# Antibody mutations against a putative pterin-4-alpha-carbinolamine dehydratase

The target was a putative pterin-4-alpha-carbinolamine dehydratase from Chlorobiales.

Target sequence (residues cited without a prefix): MKTPLLSDSEIQQQLASLNGWTINGTVLEKKFSFVYKQGEPSPFMRGLFLVERIASLAEAADHHPDITLTYPAVTVQLTTHDSGGLTEKDFALAKRIDLIG

Starting Fv (heavy chain H: and light chain L:, each numbered sequentially): VH: DVQLQESGPSLVKPSQTLSLTCSVTGDSKTNQYLSWIRKFPGNRLEYMGYVSYNGSTYYNPSLKSRISITRDTSKNQYYLDLNSVTTEDTATYYCANLGLEYWGQGTLVTVSA VL: DIVLTQSPATLSVTPGNSVSLSCRASQSISKYLHWYQQKSHESPRLLIKFADELNSGIPSRFSGSGSGTDFTLSINSVETEDFGMYFCQQDKKRPRTFGGGTKLEIK

Computed backbone of the complex, before any changes:
């Protein structure tokens, strides 16, 4: 049975609980930017560390985002393909990702 | 906090386009959608549609191709255009967020010859 | 479209008494039913979301119940500021629709 799509009211409620996430069409998205800082790993490596943590959360949730790693940034994109849009799975994982810190 | 305010003409002639603006102040990153709702004389409310931050729209089928909702992200403003109006489009028009939690004050638009 | 039928159309009450307002949906909308208050010359105010969740800042004398097709807004010990129009609104199925309203007035 497919996970139900969220209603407009549910999307509004869930967005209010997140930090820095936007919706682009049927995709929930956040970009994490890194600035070079002497004495720390490069932006690329700090991004890679973040990707690894997100991947662990995604495996535990059995729900996997598209993740793009570039030198200065990690972009995380969530949707529920089987349902054709945003479901509670997308927002639950986004909330866990916001707790990485 | 987010504040919403409608503006535009209070009188429009039949067959013309009704054009309204919703100005948004406050944190625009948390208000990713802008809805339009209208209230007819006699207390009937109709959800008209929305535009999202990325320009995606939803329109109530009852309005068919007469409605257009757009945005100008540089001005944090959202626009309603309703084409070919008749006296039956006389209503108070509201803008609101997606969840209809925050509403503007409303603006009365009268359509008459 | 899902039709929401509110009853009664008008409800007269003496302050201090309790009232219940009804909203019936033409088909099941689960718990996707929201209640609004609108006083004269004001914008709608969200009271209850998802049938029974009190919105932030709303007095606890307001409560909601129901699921499926039958929903109730209850106001315990009505106060003078509670008089006005009350609307239900659903977003289970597009387009979102509103009920015709119940006018709560002083007896």

The structures and binding effects described here, however plausible, were computed and not measured.

## H: threonine 30 to valine, asparagine 31 to arginine, tyrosine 33 to phenylalanine and asparagine 54 to glycine

In CDR-H1, H:Thr30 grazed Gln12, H:Asn31 had no lasting contact, and H:Tyr33 packed on Ile23. H:Asn54, in CDR-H2, packed against and hydrogen-bonded to Asn24.

This mutant's affinity was estimated to be higher than the starting design's, and it became the parent. H:Phe33 still packed on Ile23, while H:Val30 and H:Arg31 made no stable contact. H:Gly54 only brushed Ile23 and Asn24, but H:Ser56 gained a hydrogen bond to the Gly25 backbone. Glycine may have let the loop settle differently, though no mutation was isolated.

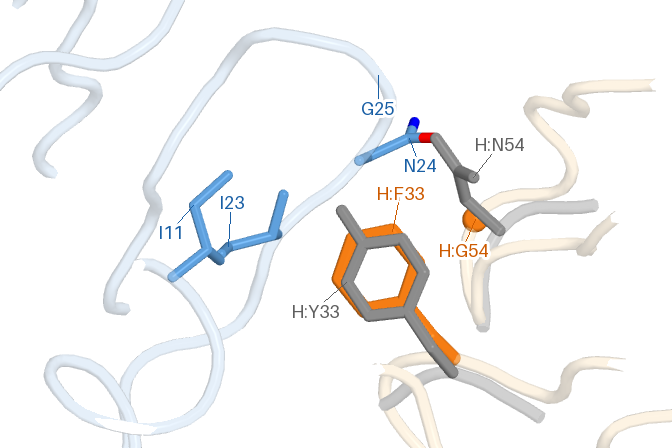
H: tyrosine 33 to phenylalanine and asparagine 54 to glycine near Ile23, Asn24 and Gly25, with old side chains gray, new ones orange and target residues blue. These views use one predicted model apiece and draw its polar contacts as dashes; the text counts only contacts that most of the models share.

## H: asparagine 97 to glutamine and leucine 98 to glutamine; L: tyrosine 32 to lysine and aspartate 91 to threonine

In CDR-H3, H:Asn97 grazed Gln12 and H:Leu98 packed on Asp8 and Ile11. L:Tyr32, in CDR-L1, lay against Ser7 and Glu10, hydrogen-bonding to the latter. L:Asp91, in CDR-L3, hydrogen-bonded to Ser7, Ser9 and the backbone of Asp8 and Ser9.

With these mutations, predicted binding appeared greatly diminished, and the parent was kept. No reliable pose emerged. Losing both hydrophobic packing and a carboxylate at the start of the target's helix was a plausible cause.

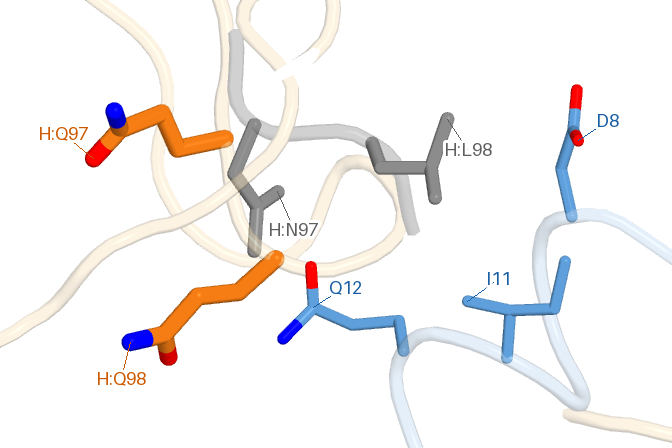
H: leucine 98 and asparagine 97 to glutamine, overlaid on the parent's pose near Asp8, Ile11 and Gln12.

## H: phenylalanine 33 to histidine

H:Phe33 packed on Ile23, in the target's strand.

When histidine was substituted, the interaction was predicted to weaken, so the parent stayed. The mutant could not be placed with confidence. A smaller, more polar ring was probably a poorer partner for isoleucine's hydrocarbon side chain.

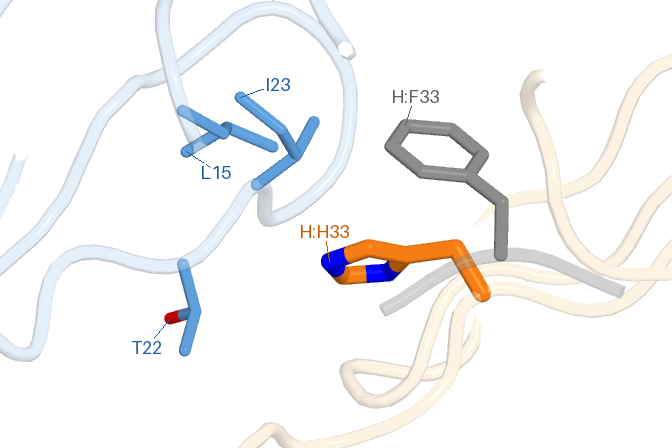
H: phenylalanine 33 to histidine beside Leu15, Thr22 and Ile23.

## H: glutamine 32 to asparagine, phenylalanine 33 to isoleucine and leucine 98 to histidine; L: phenylalanine 50 to histidine

H:Gln32 packed on Leu15 and Thr22 and hydrogen-bonded to the Trp21 backbone. H:Phe33 covered Ile23, H:Leu98 met Asp8 and Ile11, and L:Phe50, in CDR-L2, rested on Ser9 and Glu10.

The mutant was expected to lose much of its affinity and was dropped. Its binding mode was uncertain. Shorter or more polar side chains may have loosened the packing on both helix and strand.

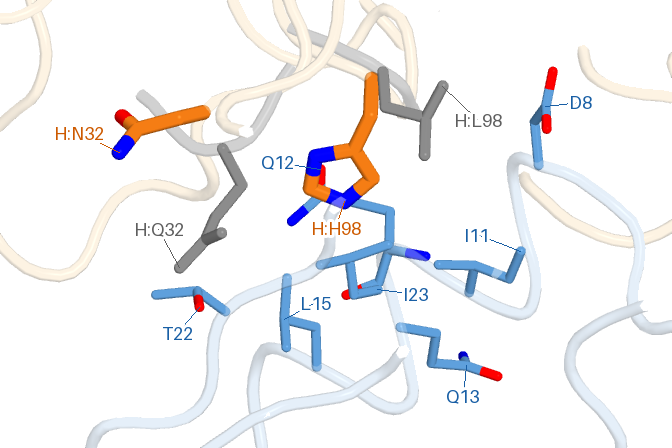
H: leucine 98 to histidine and glutamine 32 to asparagine, overlaid on the parent's pose near Asp8, Ile11, Leu15 and Thr22.

## H: glycine 99 to alanine; L: tyrosine 32 to arginine, phenylalanine 50 to leucine and aspartate 91 to threonine

H:Gly99 lightly touched Ser9 and Gln12. L:Tyr32 contacted Ser7 and Glu10, L:Phe50 packed on Ser9 and Glu10, and L:Asp91 hydrogen-bonded along Ser7 to Ser9.

Carrying these mutations, the binder was predicted to attach far less firmly, leaving the parent in place. No dependable pose was found. Arginine could in principle pair with Glu10, but any such benefit apparently failed to offset the lost rings and carboxylate.

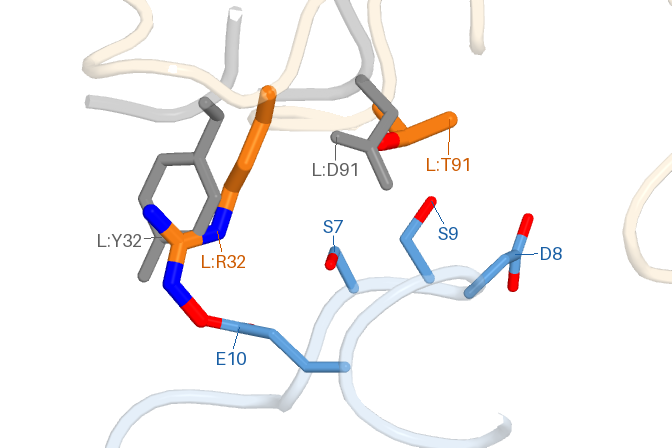
L: tyrosine 32 to arginine and aspartate 91 to threonine beside Ser7, Asp8, Ser9 and Glu10.

## H: tyrosine 50 to lysine

H:Tyr50, in CDR-H2, made only glancing contact with Asp8.

Lysine was modelled here and appeared to enhance binding, so this mutant became the parent. H:Lys50 formed a salt bridge with Asp8. The gain likely came from replacing a neutral ring with a flexible, positive side chain that could reach the carboxylate.

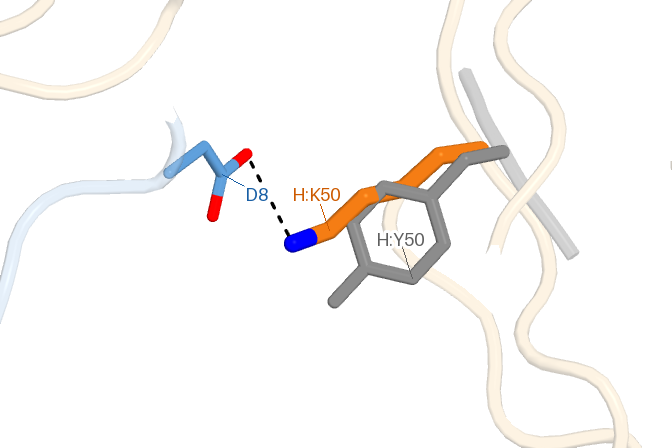
H: tyrosine 50 to lysine beside Asp8.

## H: lysine 50 to tyrosine; L: histidine 34 to leucine and phenylalanine 50 to leucine

H:Lys50 paired with Asp8. L:His34, in CDR-L1, hydrogen-bonded to Ser9, and L:Phe50 packed on Ser9, Glu10 and Gln13.

The mutant's affinity was estimated to be far below the parent's, and it was set aside. It had no convincing pose. The reversion removed the lysine's charge, and leucine could not hydrogen-bond to Ser9, so several losses may have added up.

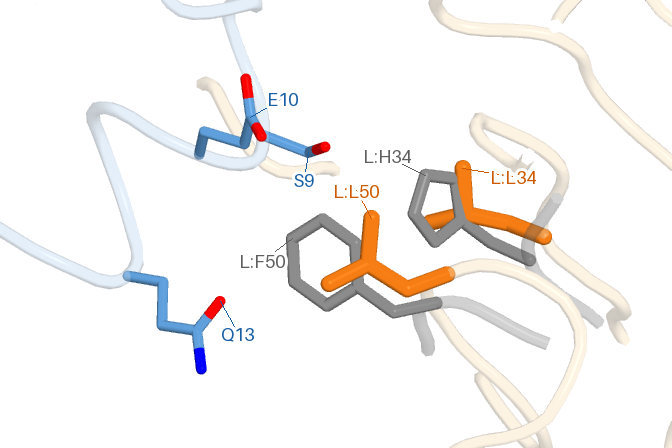
L: phenylalanine 50 and histidine 34 to leucine near Ser9, Glu10 and Gln13.

## H: asparagine 97 to threonine; L: lysine 49 to threonine and phenylalanine 50 to tyrosine

In this parent, H:Asn97 hydrogen-bonded to Gln12. The framework residue L:Lys49 grazed Gln13, and L:Phe50 lay across Ser9, Glu10 and Gln13.

In the presence of these mutations, computed binding appeared sharply diminished, and the parent remained. The pose was unresolved. Threonine may have been too short to reach Gln12, or the tyrosine hydroxyl may have crowded the helix.

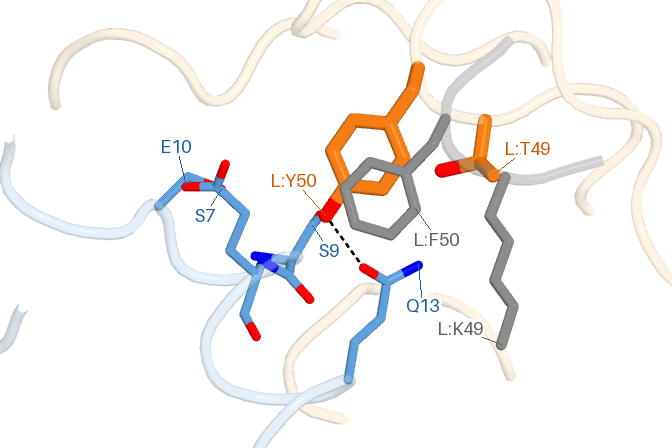
L: phenylalanine 50 to tyrosine and lysine 49 to threonine near Ser9, Glu10 and Gln13.

## H: phenylalanine 33 to leucine and lysine 50 to tyrosine; L: arginine 96 to glutamate

H:Phe33 packed on Ile23. H:Lys50 and L:Arg96, in CDR-L3, both formed salt bridges with Asp8, and the arginine also hydrogen-bonded to Ser9.

With this set applied, the interaction was predicted to weaken greatly, and nothing was carried forward. No trustworthy pose remained. Removing positive charges near Asp8 while adding a negative one probably contributed.

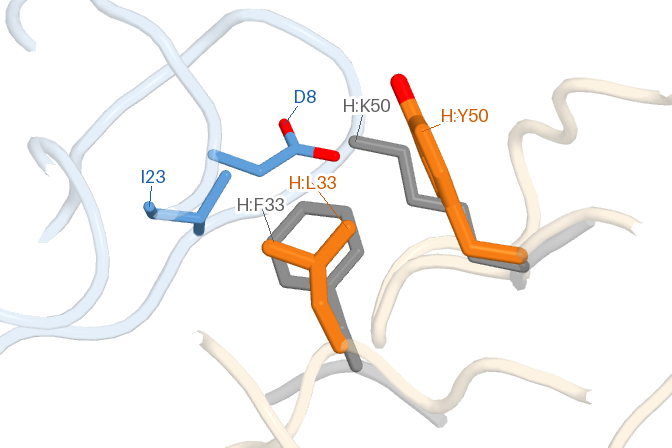
H: phenylalanine 33 to leucine and lysine 50 to tyrosine, overlaid on the parent's pose near Ile23 and Asp8.

## L: aspartate 91 to arginine

L:Asp91 hydrogen-bonded to Ser7 and to both the side chain and backbone of Ser9.

The arginine mutant was expected to lose a great deal of affinity, so aspartate was retained. The complex could not be modelled confidently. Although Asp8 lay nearby, this position apparently needed a compact hydrogen-bond acceptor, whereas arginine is a long donor.

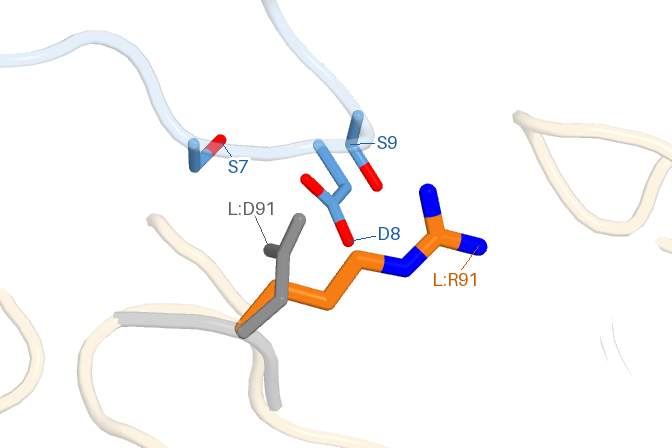
L: aspartate 91 to arginine, overlaid on the parent's pose near Ser7, Asp8 and Ser9.

## H: leucine 98 to valine

H:Leu98 packed on Asp8, Ile11 and Gln12.

Carrying valine, the binder was predicted to attach less firmly, and leucine stayed. H:Val98 still met Asp8 and Gln12 but lost Ile11. Elsewhere, H:Lys29 gained packing on Leu15, while L:Arg94 lost its salt bridge with Asp8. Valine, one carbon shorter, probably could not reach the helix's hydrophobic patch.

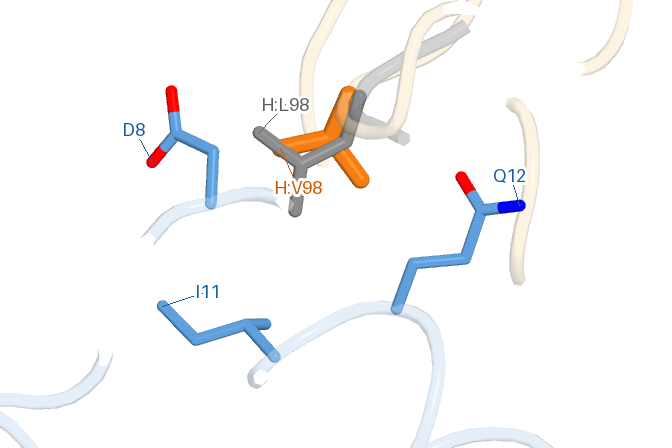
H: leucine 98 to valine beside Asp8, Ile11 and Gln12.

## H: lysine 29 to threonine and tyrosine 53 to isoleucine; L: tyrosine 32 to arginine and aspartate 91 to phenylalanine

H:Lys29 brushed Gln12, and H:Tyr53 brushed Ile23. L:Tyr32 contacted Ser7 and Glu10, while L:Asp91 hydrogen-bonded to Ser7 and Ser9.

When modelled, this combination appeared to impair binding severely and was discarded. It gave no reliable pose. Phenylalanine could not replace the aspartate's hydrogen bonds, making it a likely contributor.

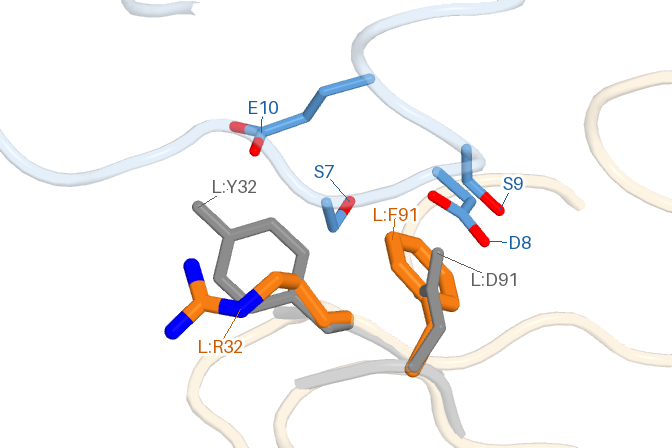
L: tyrosine 32 to arginine and aspartate 91 to phenylalanine, overlaid on the parent's pose near Ser7, Ser9 and Glu10.

## H: tyrosine 53 to histidine and glycine 99 to arginine; L: phenylalanine 50 to arginine

H:Tyr53 grazed Ile23, H:Gly99 grazed Ser9 and Gln12, and L:Phe50 packed on Ser9, Glu10 and Gln13.

Affinity was estimated to be much lower than that of the parent, which was kept. The mutant's placement was uncertain. Arginine may have been too bulky for the glycine's spot beside the helix, or a poor substitute for the flat phenyl ring.

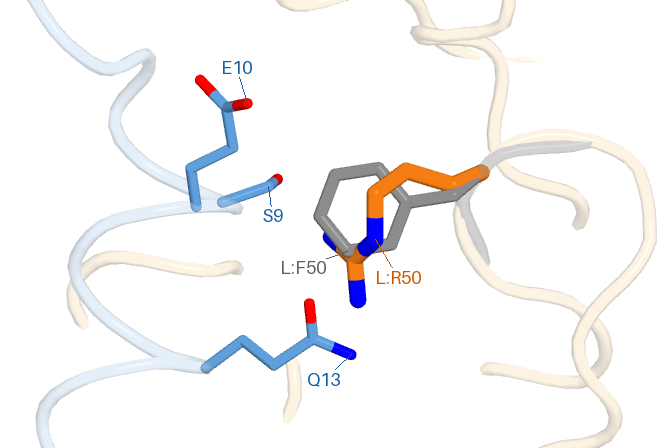
L: phenylalanine 50 to arginine, overlaid on the parent's pose near Ser9, Glu10 and Gln13.

## H: glutamine 32 to aspartate, phenylalanine 33 to methionine, serine 56 to glutamate and asparagine 97 to phenylalanine

H:Gln32 packed on Leu15 and Thr22 and hydrogen-bonded to the Ile23 backbone. H:Phe33 lay on Ile23, H:Ser56 skimmed Gly25, and H:Asn97 hydrogen-bonded to Gln12.

With these mutations present, predicted binding appeared strongly diminished, so the parent stood. No pose was credible enough to interpret. A charge beside Leu15 and the loss of Gln12's polar partner were both possible causes.

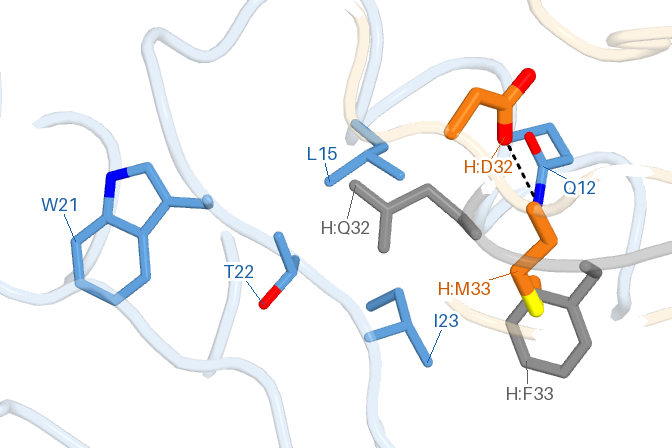
H: glutamine 32 to aspartate and phenylalanine 33 to methionine near Leu15, Thr22 and Ile23.

## L: aspartate 91 to glycine

L:Asp91 was hydrogen-bonded to Ser7 and Ser9 at the start of the helix.

When glycine was introduced, the interaction was predicted to weaken drastically, and aspartate was kept. The mutant lacked a well-defined pose. Since glycine adds no bulk, crowding could not explain every loss at this position, which suggested that the carboxylate itself mattered.

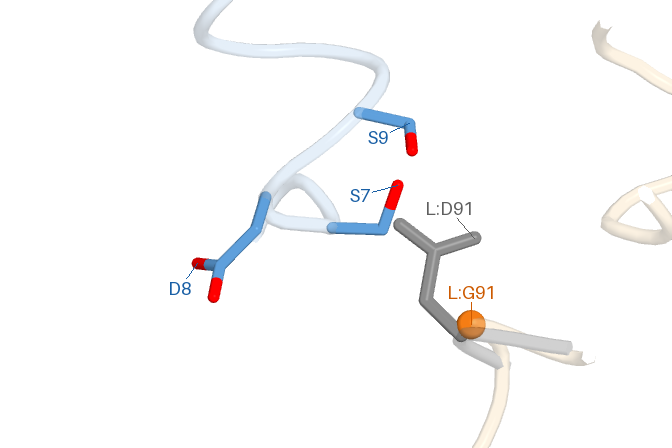
L: aspartate 91 to glycine, overlaid on the parent's pose near Ser7, Asp8 and Ser9.

## L: phenylalanine 50 to methionine, glutamate 53 to glutamine and arginine 96 to aspartate

L:Phe50 packed on Ser9, Glu10 and Gln13, and L:Glu53 hydrogen-bonded to Gln13. L:Arg96 paired with Asp8 and hydrogen-bonded to Ser9.

This mutant was expected to lose affinity and was not adopted. L:Gln53 kept the bond to Gln13, but L:Met50 only grazed Ser9 and Glu10. L:Asp96 placed a negative charge near Asp8, and L:Arg94 lost its salt bridge there. Repulsion and thinner packing probably shared the blame.

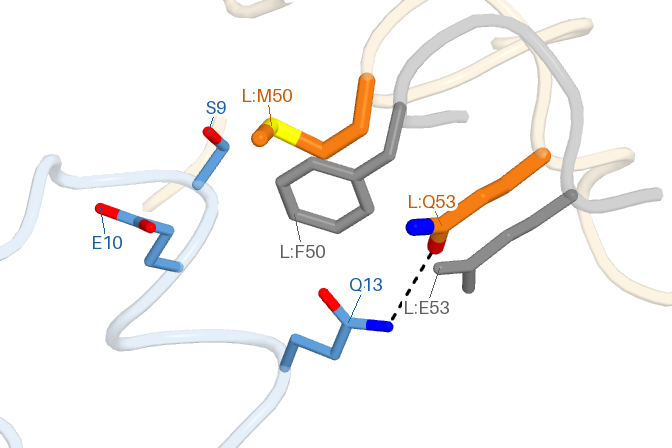
L: phenylalanine 50 to methionine and glutamate 53 to glutamine near Ser9, Glu10 and Gln13.

## H: phenylalanine 33 to tyrosine and leucine 34 to tryptophan; L: tyrosine 32 to histidine

H:Phe33 packed on Ile23, and H:Leu34 had no lasting target contact. L:Tyr32 packed on Ser7 and Glu10 and hydrogen-bonded to Glu10.

Carrying these mutations, the binder was predicted to attach more firmly, and it replaced the parent. H:Tyr33 kept the Ile23 packing and added a hydrogen bond to the Gly25 backbone. L:His32 hydrogen-bonded to Ser7 and packed on Glu10.

Elsewhere, H:Val30 gained packing on Leu15 and Leu18, and H:Lys29 bonded backbone to backbone with Gly20. H:Gln32 lost Thr22, H:Leu98 stopped packing on Gln12, and L:Asp91 lost its bond to Ser7. H:Trp34 made no stable contact but may have repositioned CDR-H1; no mutation could be credited alone.

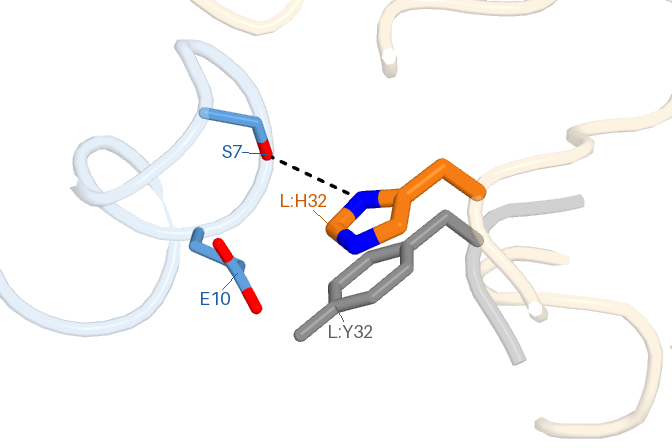
L: tyrosine 32 to histidine beside Ser7 and Glu10.

## The final design and the target's preferences

That last mutant was the best overall, with a confidently modelled interface and predicted binding far better than the starting design's. It carried the new residues H:Val30, H:Arg31, H:Trp34, H:Lys50, H:Gly54 and L:His32, with H:Tyr33 restored.

Final sequences: VH: DVQLQESGPSLVKPSQTLSLTCSVTGDSKVRQYWSWIRKFPGNRLEYMGKVSYGGSTYYNPSLKSRISITRDTSKNQYYLDLNSVTTEDTATYYCANLGLEYWGQGTLVTVSA VL: DIVLTQSPATLSVTPGNSVSLSCRASQSISKHLHWYQQKSHESPRLLIKFADELNSGIPSRFSGSGSGTDFTLSINSVETEDFGMYFCQQDKKRPRTFGGGTKLEIK

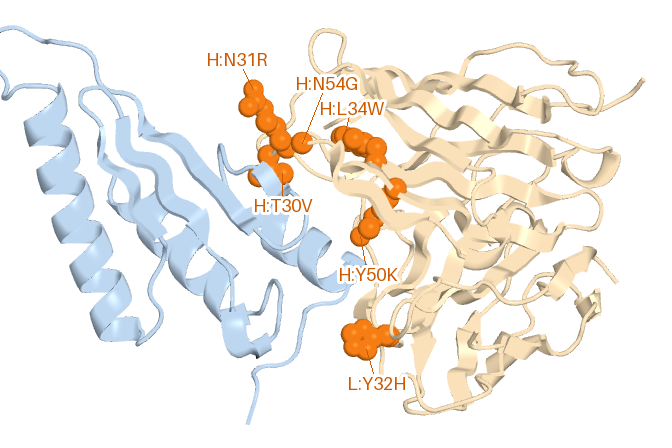
The final complex, with the target pale blue, the binder pale orange and side chains that differ from the start as orange spheres.

At the start of the helix, the predictions favored positive charge around Asp8, from H:Lys50 and L:Arg96, and hydrogen bonds to Ser9, from L:Asp91 and L:His34. The lysine and the aspartate had the clearest support, from single mutations. L:His32 suited Ser7 and Glu10.

Along the helix, they favored leucine's reach at H:98 for Ile11, phenylalanine at L:50, and polar partners for Gln12 and Gln13 in H:Asn97 and L:Glu53. Leu15 and Leu18 took hydrophobic packing from H:Val30. At the strand, Ile23 was best served by phenylalanine or tyrosine at H:33, while H:Arg31 bonded backbone to backbone with Trp21 and Ile23, and H:Ser52 and H:Ser56 engaged Asn24.

The predictions disfavored replacing L:Asp91, shortening H:Leu98 to valine and putting histidine at H:33. Acids at L:96 and substitutes for L:Phe50 also fared poorly, though they were tried only alongside other mutations.